Engineer: Which surface does this antibody Fv cover on its target, a DUF6291 domain-containing protein from Clostridium?

The target sequence is MAEKKSFVLYTDSRPQWEKLTDEQAGRVIKAAFTYSDIGEAPNFEAFPMEDLMFSVLKAQLDRDATKWEVSKKARSEAGKKGAEARWNKDE

The starting binder is VH: EVQLVESGGVVVQPGGSLRLSCAASGFTFSDYFMSWVRQAPGKGLEWVSLISLLSINRYYADSVKGRFTISRDNSKNSLYLQMSSLRAEDTALYYCASVTITLDGSFAVFMDVWGKGTTVTVSS VL: DIQMTQSPSSLSASVGDRVTITCQASQVINSFLNWYQQKPGKAPKLLIYDVTTLHTGVPSRFSGSGSGTDFTFTISSLQPEDIATYYCQQWQPLPWTFGPGTKVDIK

Structure prediction before any mutation:
Amino acid sequence: MAEKKSFVLYTDSRPQWEKLTDEQAGRVIKAAFTYSDIGEAPNFEAFPMEDLMFSVLKAQLDRDATKWEVSKKARSEAGKKGAEARWNKDE
Amino acid sequence: EVQLVESGGVVVQPGGSLRLSCAASGFTFSDYFMSWVRQAPGKGLEWVSLISLLSINRYYADSVKGRFTISRDNSKNSLYLQMSSLRAEDTALYYCASVTITLDGSFAVFMDVWGKGTTVTVSS
Amino acid sequence: DIQMTQSPSSLSASVGDRVTITCQASQVINSFLNWYQQKPGKAPKLLIYDVTTLHTGVPSRFSGSGSGTDFTFTISSLQPEDIATYYCQQWQPLPWTFGPGTKVDIK
């Protein structure tokens, strides 16, 4: 996760986000950046709504990070195969 | 099967202390917020406390703040309620409950799995 | 803190009757409202969350409606197994609060 450059919010999650105030949503989004960057789950001691919402978002972020690592491996292997084919062709 | 089993309820004197336990089985305990809810004899439900997944955040009803401490041990699939400075008003059946957070259509939170409860009686 | 009230405190009805229970919050709450059923001697069971959404396995004779401070729970055709006390519960803000309950009996 520390090496990933982005995370995704899906538009079909809009009804979930609309239940938060702007301040609550802001705290959750900032927590998502910190978690994605350094892997630290925030402590929402004073913010129970954010605590509940982030627990669900974290599960999505973890799943997406796993998919991203799998896709990164597949792209790397495809690039390696392409380079190997060019080398063999030039011989 | 999914199950929560409370224990530790006894008769205690006012001012006394007591620790309730709740053993979870049949689900991944560490994935759930956990709650205590109590019900005085012949009365309605009263929420007591809530604890987050990693025990970082603990929340309490005003009636028990400073006297009760919720805790969990995820390695033992166990939830606890440490009670002190007990009063007659704390006499109740104490339930533990798992908290489900659902995203079906929207963001909603409810107590889904409940134990059978354990009875605390505070009597002089 | 949000206080929840319910009406009536108890009722008796015949099998097949329509039963209506109301719940009122002391402040405007969004859709942060649940309904629980508690049968005698048993733990509570979630019936409805998000004001109107039936929990998995809950019969369609149960329904919920409302907004703001006023919420309604309805049993369209009362059955013998519906003898219970019904509680509304709000979950935002903390502390979570329940209504005092409505006891439903069969005549």

Analyst: It covers a mostly helical patch, with hydrophobic Met49, Leu52 and Val56 near charged Lys19 and Asp51. Numbering is sequential along each chain; binder residues are marked VH or VL, and unmarked ones are the target's. All structures and binding outcomes here are computed, not measured.

Engineer: With the starting design as the reference, what does VH p.Ile101Tyr in CDR-H3 do?

Analyst: It is expected to hurt badly. The isoleucine rests against Leu52 and Val56, whereas the tyrosine design has no reliable pose. The ring may be too bulky for that spot.

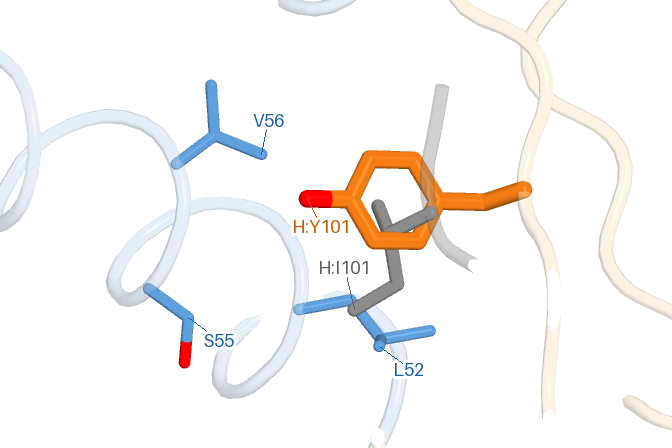
VH p.Ile101Tyr near Leu52, Ser55 and Val56, with the old side chain gray, the new one orange and target residues blue. In every panel, a dashed line is a polar contact in that particular model; a bond that most other predictions lack is treated as absent in the text.

Engineer: And VL p.Leu94Val in CDR-L3?

Analyst: Little change is expected, so the reference stays. Both side chains meet Pro48, suggesting that the shorter one suffices. VH Ile56 also loses contact with Asn43.

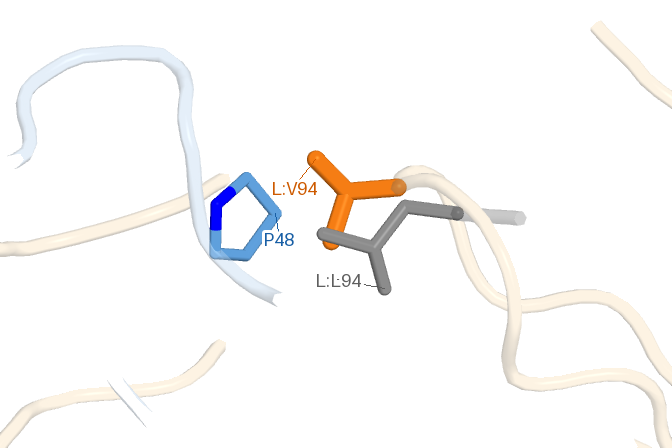
VL p.Leu94Val beside Pro48.

Engineer: What about VH p.Ile56Gly in CDR-H2?

Analyst: This is expected to help, and becomes the reference. Isoleucine touches Asn43 and glycine makes no lasting contact, so contacts don't explain the gain. Perhaps the loop benefits from extra backbone freedom.

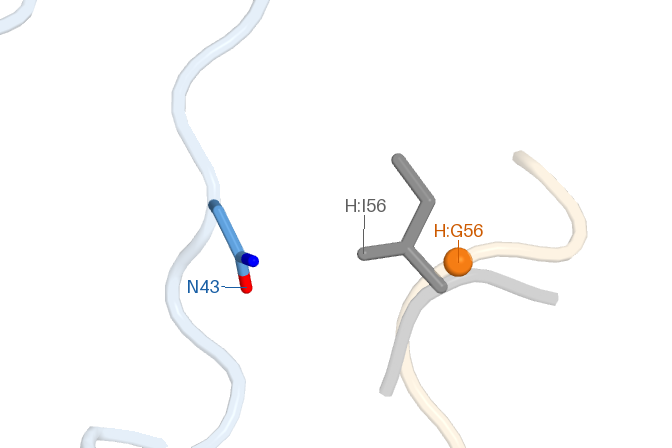
VH p.Ile56Gly near Asn43.

Engineer: How does VH p.Phe107Leu fare with VL p.Ser31Tyr, p.Trp91Phe and p.Gln92Asp?

Analyst: The set is expected to hurt, and is dropped. In CDR-H3, VH Phe107 spans Gln16, Lys19, Leu20, Met49, Leu52 and Met53; leucine keeps only Gln16 and a backbone hydrogen bond to Lys19. VL Phe91 loses Leu52, and Lys19 loses hydrogen bonds from VL position 31 and VH Ser106. A new bond from VL Asp92 to Gln24 apparently cannot compensate.

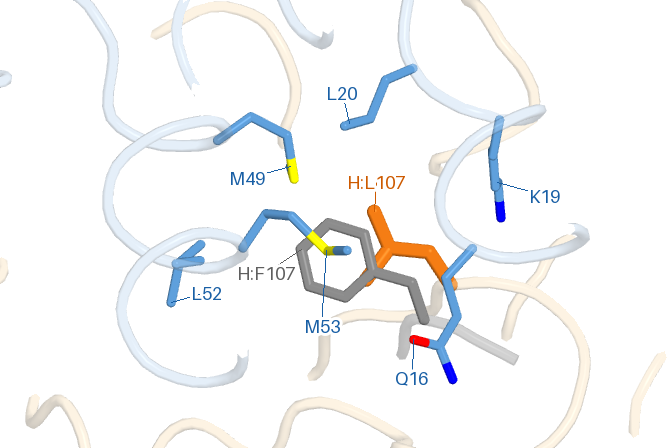
VH p.Phe107Leu among Gln16, Lys19, Leu20, Met49, Leu52 and Met53.

Engineer: What does VH p.Leu54Tyr in CDR-H2 do?

Analyst: It is expected to be neutral, and isn't kept. Leucine only grazes Ala41, while tyrosine lies against Ala41, Phe54, Ser55 and Lys58. Broader contact alone brings no predicted gain.

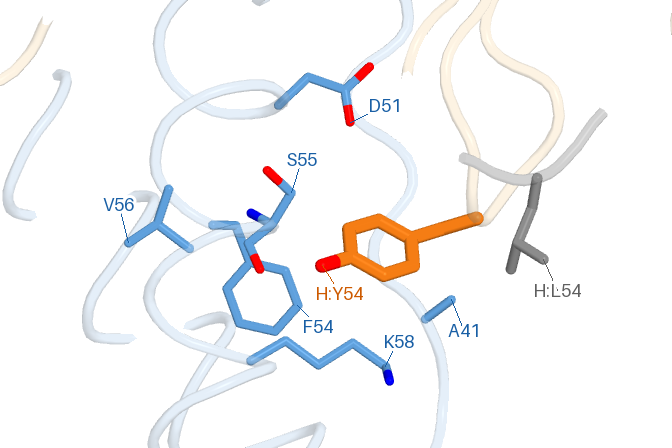
VH p.Leu54Tyr near Ala41, Phe54, Ser55 and Lys58.

Engineer: What about VH p.Ser52Asp, p.Asn57Thr, p.Ile101Leu and p.Leu103Met together?

Analyst: They are expected to hurt, so the reference stands. In CDR-H2, VH Asp52 puts a negative charge beside Asp51, and VH Thr57 trades asparagine's hydrogen bond to Asp51 for contact with Glu45. Both CDR-H3 edits preserve their contacts. Charge repulsion is a plausible cause, though it isn't isolated.

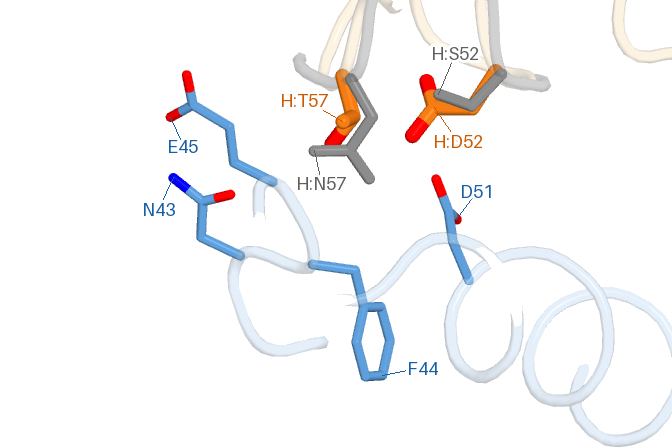
VH p.Asn57Thr and p.Ser52Asp near Glu45 and Asp51.

Engineer: And VH p.Ile101Val?

Analyst: No real difference is expected, and isoleucine stays. Valine still reaches Leu52 and Val56, so a compact branched side chain seems enough for this hydrophobic pair.

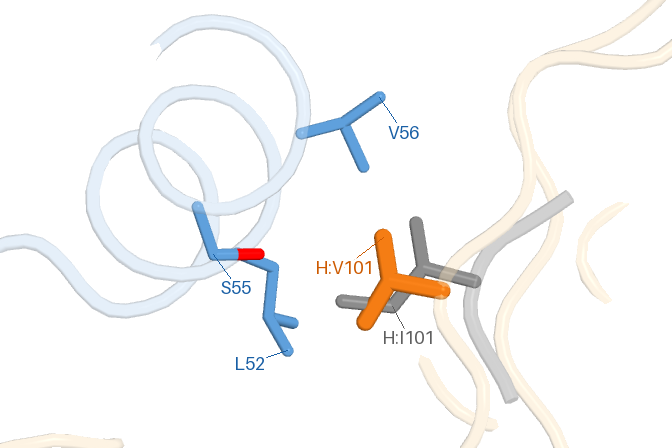
VH p.Ile101Val beside Leu52 and Val56.

Engineer: How about VL p.Gln92Phe in CDR-L3?

Analyst: The design is expected to match the reference, which remains. Glutamine and phenylalanine both lean on Met49, so this position seems to accept polar or aromatic side chains.

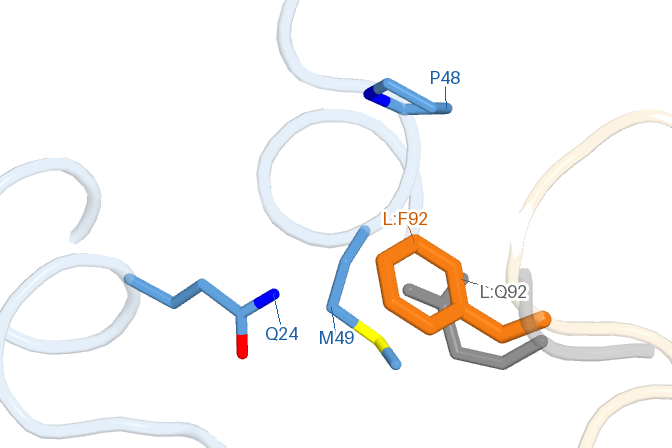
VL p.Gln92Phe near Gln24, Pro48 and Met49.

Engineer: What if VH p.Leu54Tyr comes with VL p.Thr53Asn?

Analyst: The pair is expected to change little, and is set aside. The tyrosine now only brushes Ala41, Pro42, Asp51, Phe54 and Lys58. In CDR-L2, neither threonine nor asparagine engages the target, and VH Ser106 loses its bond to Lys19.

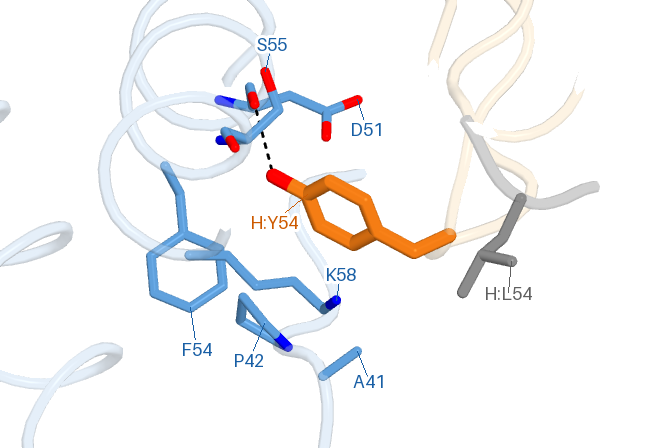
VH p.Leu54Tyr near Ala41, Pro42, Asp51, Phe54 and Lys58.

Engineer: And VH p.Leu54Tyr and p.Asn57Gly with VL p.Gln92Leu and p.Leu94Val?

Analyst: This combination is expected to help, and all four edits enter the reference. The contacts don't show why. VH Tyr54 has no stable partner, VH Gly57 gives up the hydrogen bond to Asp51, VL Leu92 only skims Met49, and VL Val94 keeps Pro48. Another glycine might relax CDR-H2, but no single edit can take the credit.

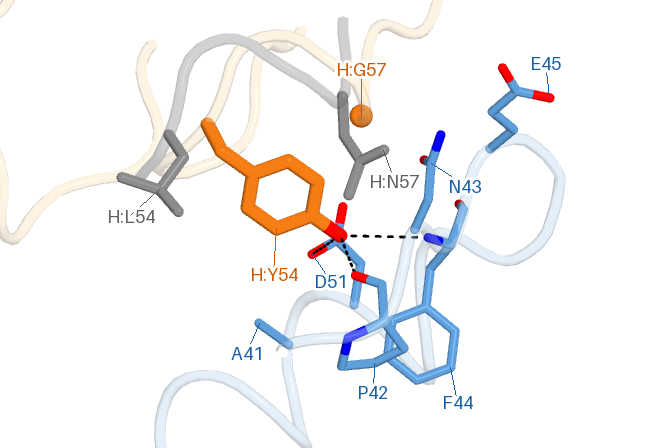
VH p.Asn57Gly and p.Leu54Tyr near Ala41, Asn43 and Asp51.

Engineer: What about VH p.Phe33Tyr, p.Ser52Asn, p.Tyr59Phe and p.Leu103Phe?

Analyst: These are expected to hurt, and are left out. VH Tyr33 in CDR-H1 and VH Asn52 add hydrogen bonds to Asp51, and VH Phe103 adds contact with Ser13 and Met53. But VH Phe59 in CDR-H2 lacks the hydroxyl that bonds to Asp51 and the Phe44 backbone. That loss may outweigh the additions.

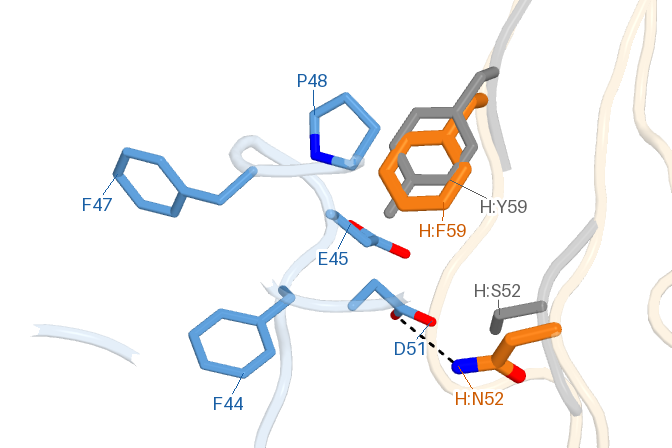
VH p.Tyr59Phe and p.Ser52Asn near Phe44, Pro48 and Asp51.

Engineer: How do VH p.Tyr54Arg and p.Gly105Asn fare with VL p.Phe32Val and p.Trp96Met?

Analyst: They are expected to hurt severely, and are discarded. No dependable pose emerges to show new contacts. Of the replaced residues, only VL Phe32 in CDR-L1 has firm contacts, with Lys19 and Met49. Valine may be too short to bridge them, though the other edits could contribute.

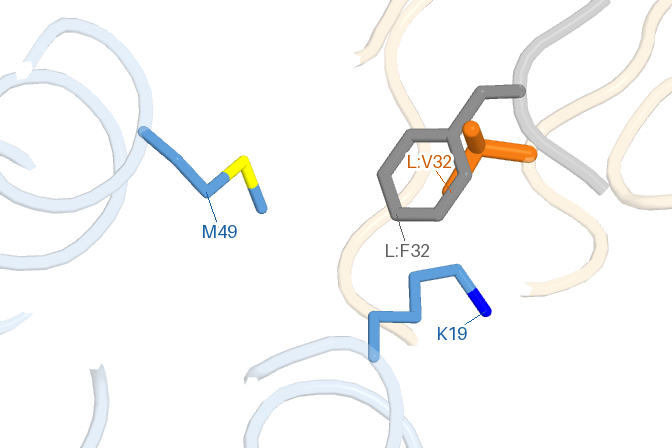
VL p.Phe32Val near Lys19 and Met49.

Engineer: And VH p.Leu53Ala with p.Thr100Arg?

Analyst: The pair is expected to help, giving a new reference. Alanine in CDR-H2 gives up leucine's contact with Ser55, and VH position 100 in CDR-H3 has no lasting contact before or after. However, VH Tyr54 now lies against Phe54 and Asp51, hydrogen-bonding to the latter's backbone. Trimming its neighbor may let it settle, but the arginine's share is unknown.

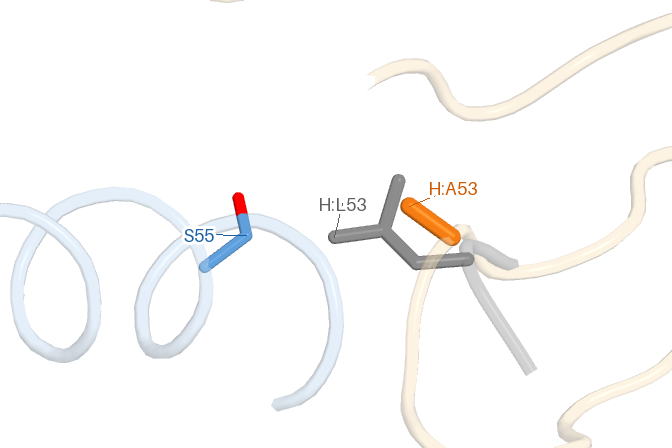
VH p.Leu53Ala near Ser55.

Engineer: What about VH p.Tyr59Leu, p.Leu103Lys and p.Ser106Val with VL p.Phe32Lys?

Analyst: This design is expected to hurt greatly, and the reference holds. Its pose is too uncertain to read. The edits remove VH Tyr59's hydrogen-bonding hydroxyl, change the residue touching Pro15, and put lysines where hydrophobic side chains meet Val56 and Met49. VL Lys32 might also repel Lys19.

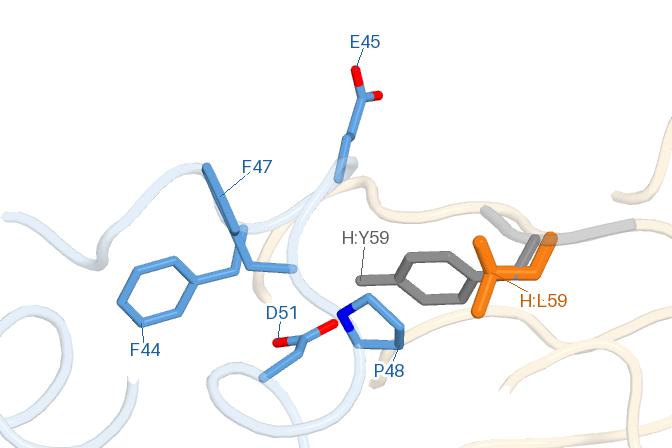
VH p.Tyr59Leu near Phe44, Pro48 and Asp51.

Engineer: And VH p.Ile101Phe and p.Ser106Lys with VL p.Phe32Tyr and p.Val94Pro?

Analyst: The group is expected to hurt a great deal, and isn't adopted. VH Phe101 keeps Leu52 and Val56 and adds Ser55, but VH Lys106 loses Pro15, VL Tyr32 loses Met49, and VL Pro94 loses Pro48. VH Tyr54 also loses a hydrogen bond to Asp51. A ring at VH position 101 may shift the binder, though the blame cannot be separated.

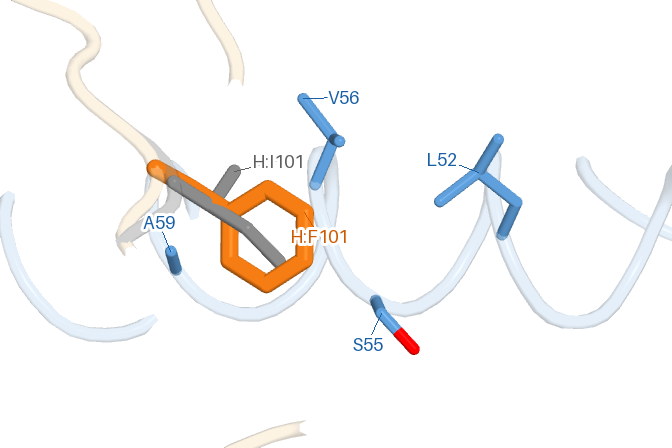
VH p.Ile101Phe near Leu52, Ser55 and Val56, with the old binder laid onto the new pose.

Engineer: Which design is best overall?

Analyst: The one with VH p.Leu53Ala, p.Leu54Tyr, p.Ile56Gly, p.Asn57Gly and p.Thr100Arg, plus VL p.Gln92Leu and p.Leu94Val. It is predicted to be far better than the start, with moderate confidence in its interface.

Its sequence is VH: EVQLVESGGVVVQPGGSLRLSCAASGFTFSDYFMSWVRQAPGKGLEWVSLISAYSGGRYYADSVKGRFTISRDNSKNSLYLQMSSLRAEDTALYYCASVRITLDGSFAVFMDVWGKGTTVTVSS VL: DIQMTQSPSSLSASVGDRVTITCQASQVINSFLNWYQQKPGKAPKLLIYDVTTLHTGVPSRFSGSGSGTDFTFTISSLQPEDIATYYCQQWLPVPWTFGPGTKVDIK

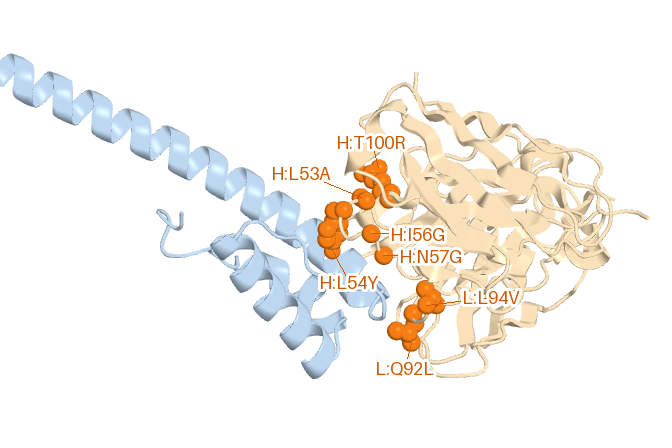
The final complex, with the target pale blue, the binder pale orange and side chains that differ from the start as orange spheres.

Engineer: So what does this target want from a binder?

Analyst: The predictions favor hydrophobic cover over Met49, Leu52 and Val56: aromatics at VH Phe33, VH Phe107, VL Phe32 and VL Trp91, with compact isoleucine or valine at VH position 101. Leucine or valine at VL position 94 suits Pro48. Asp51 takes hydroxyls from VH Ser52, VH Tyr54, VH Ser55 and VH Tyr59, while Lys19 takes a salt bridge from VL Asp50 and hydrogen bonds from VL Ser31 and the VH Phe107 backbone. Small residues around VH Tyr54 are favored, especially glycine at VH position 56.

The predictions argue against tyrosine at VH position 101. Less certainly, since those edits come in groups, they disfavor like charges beside Asp51 or Lys19, shrinking VH Phe107 or VL Phe32, and removing the VH Tyr59 hydroxyl.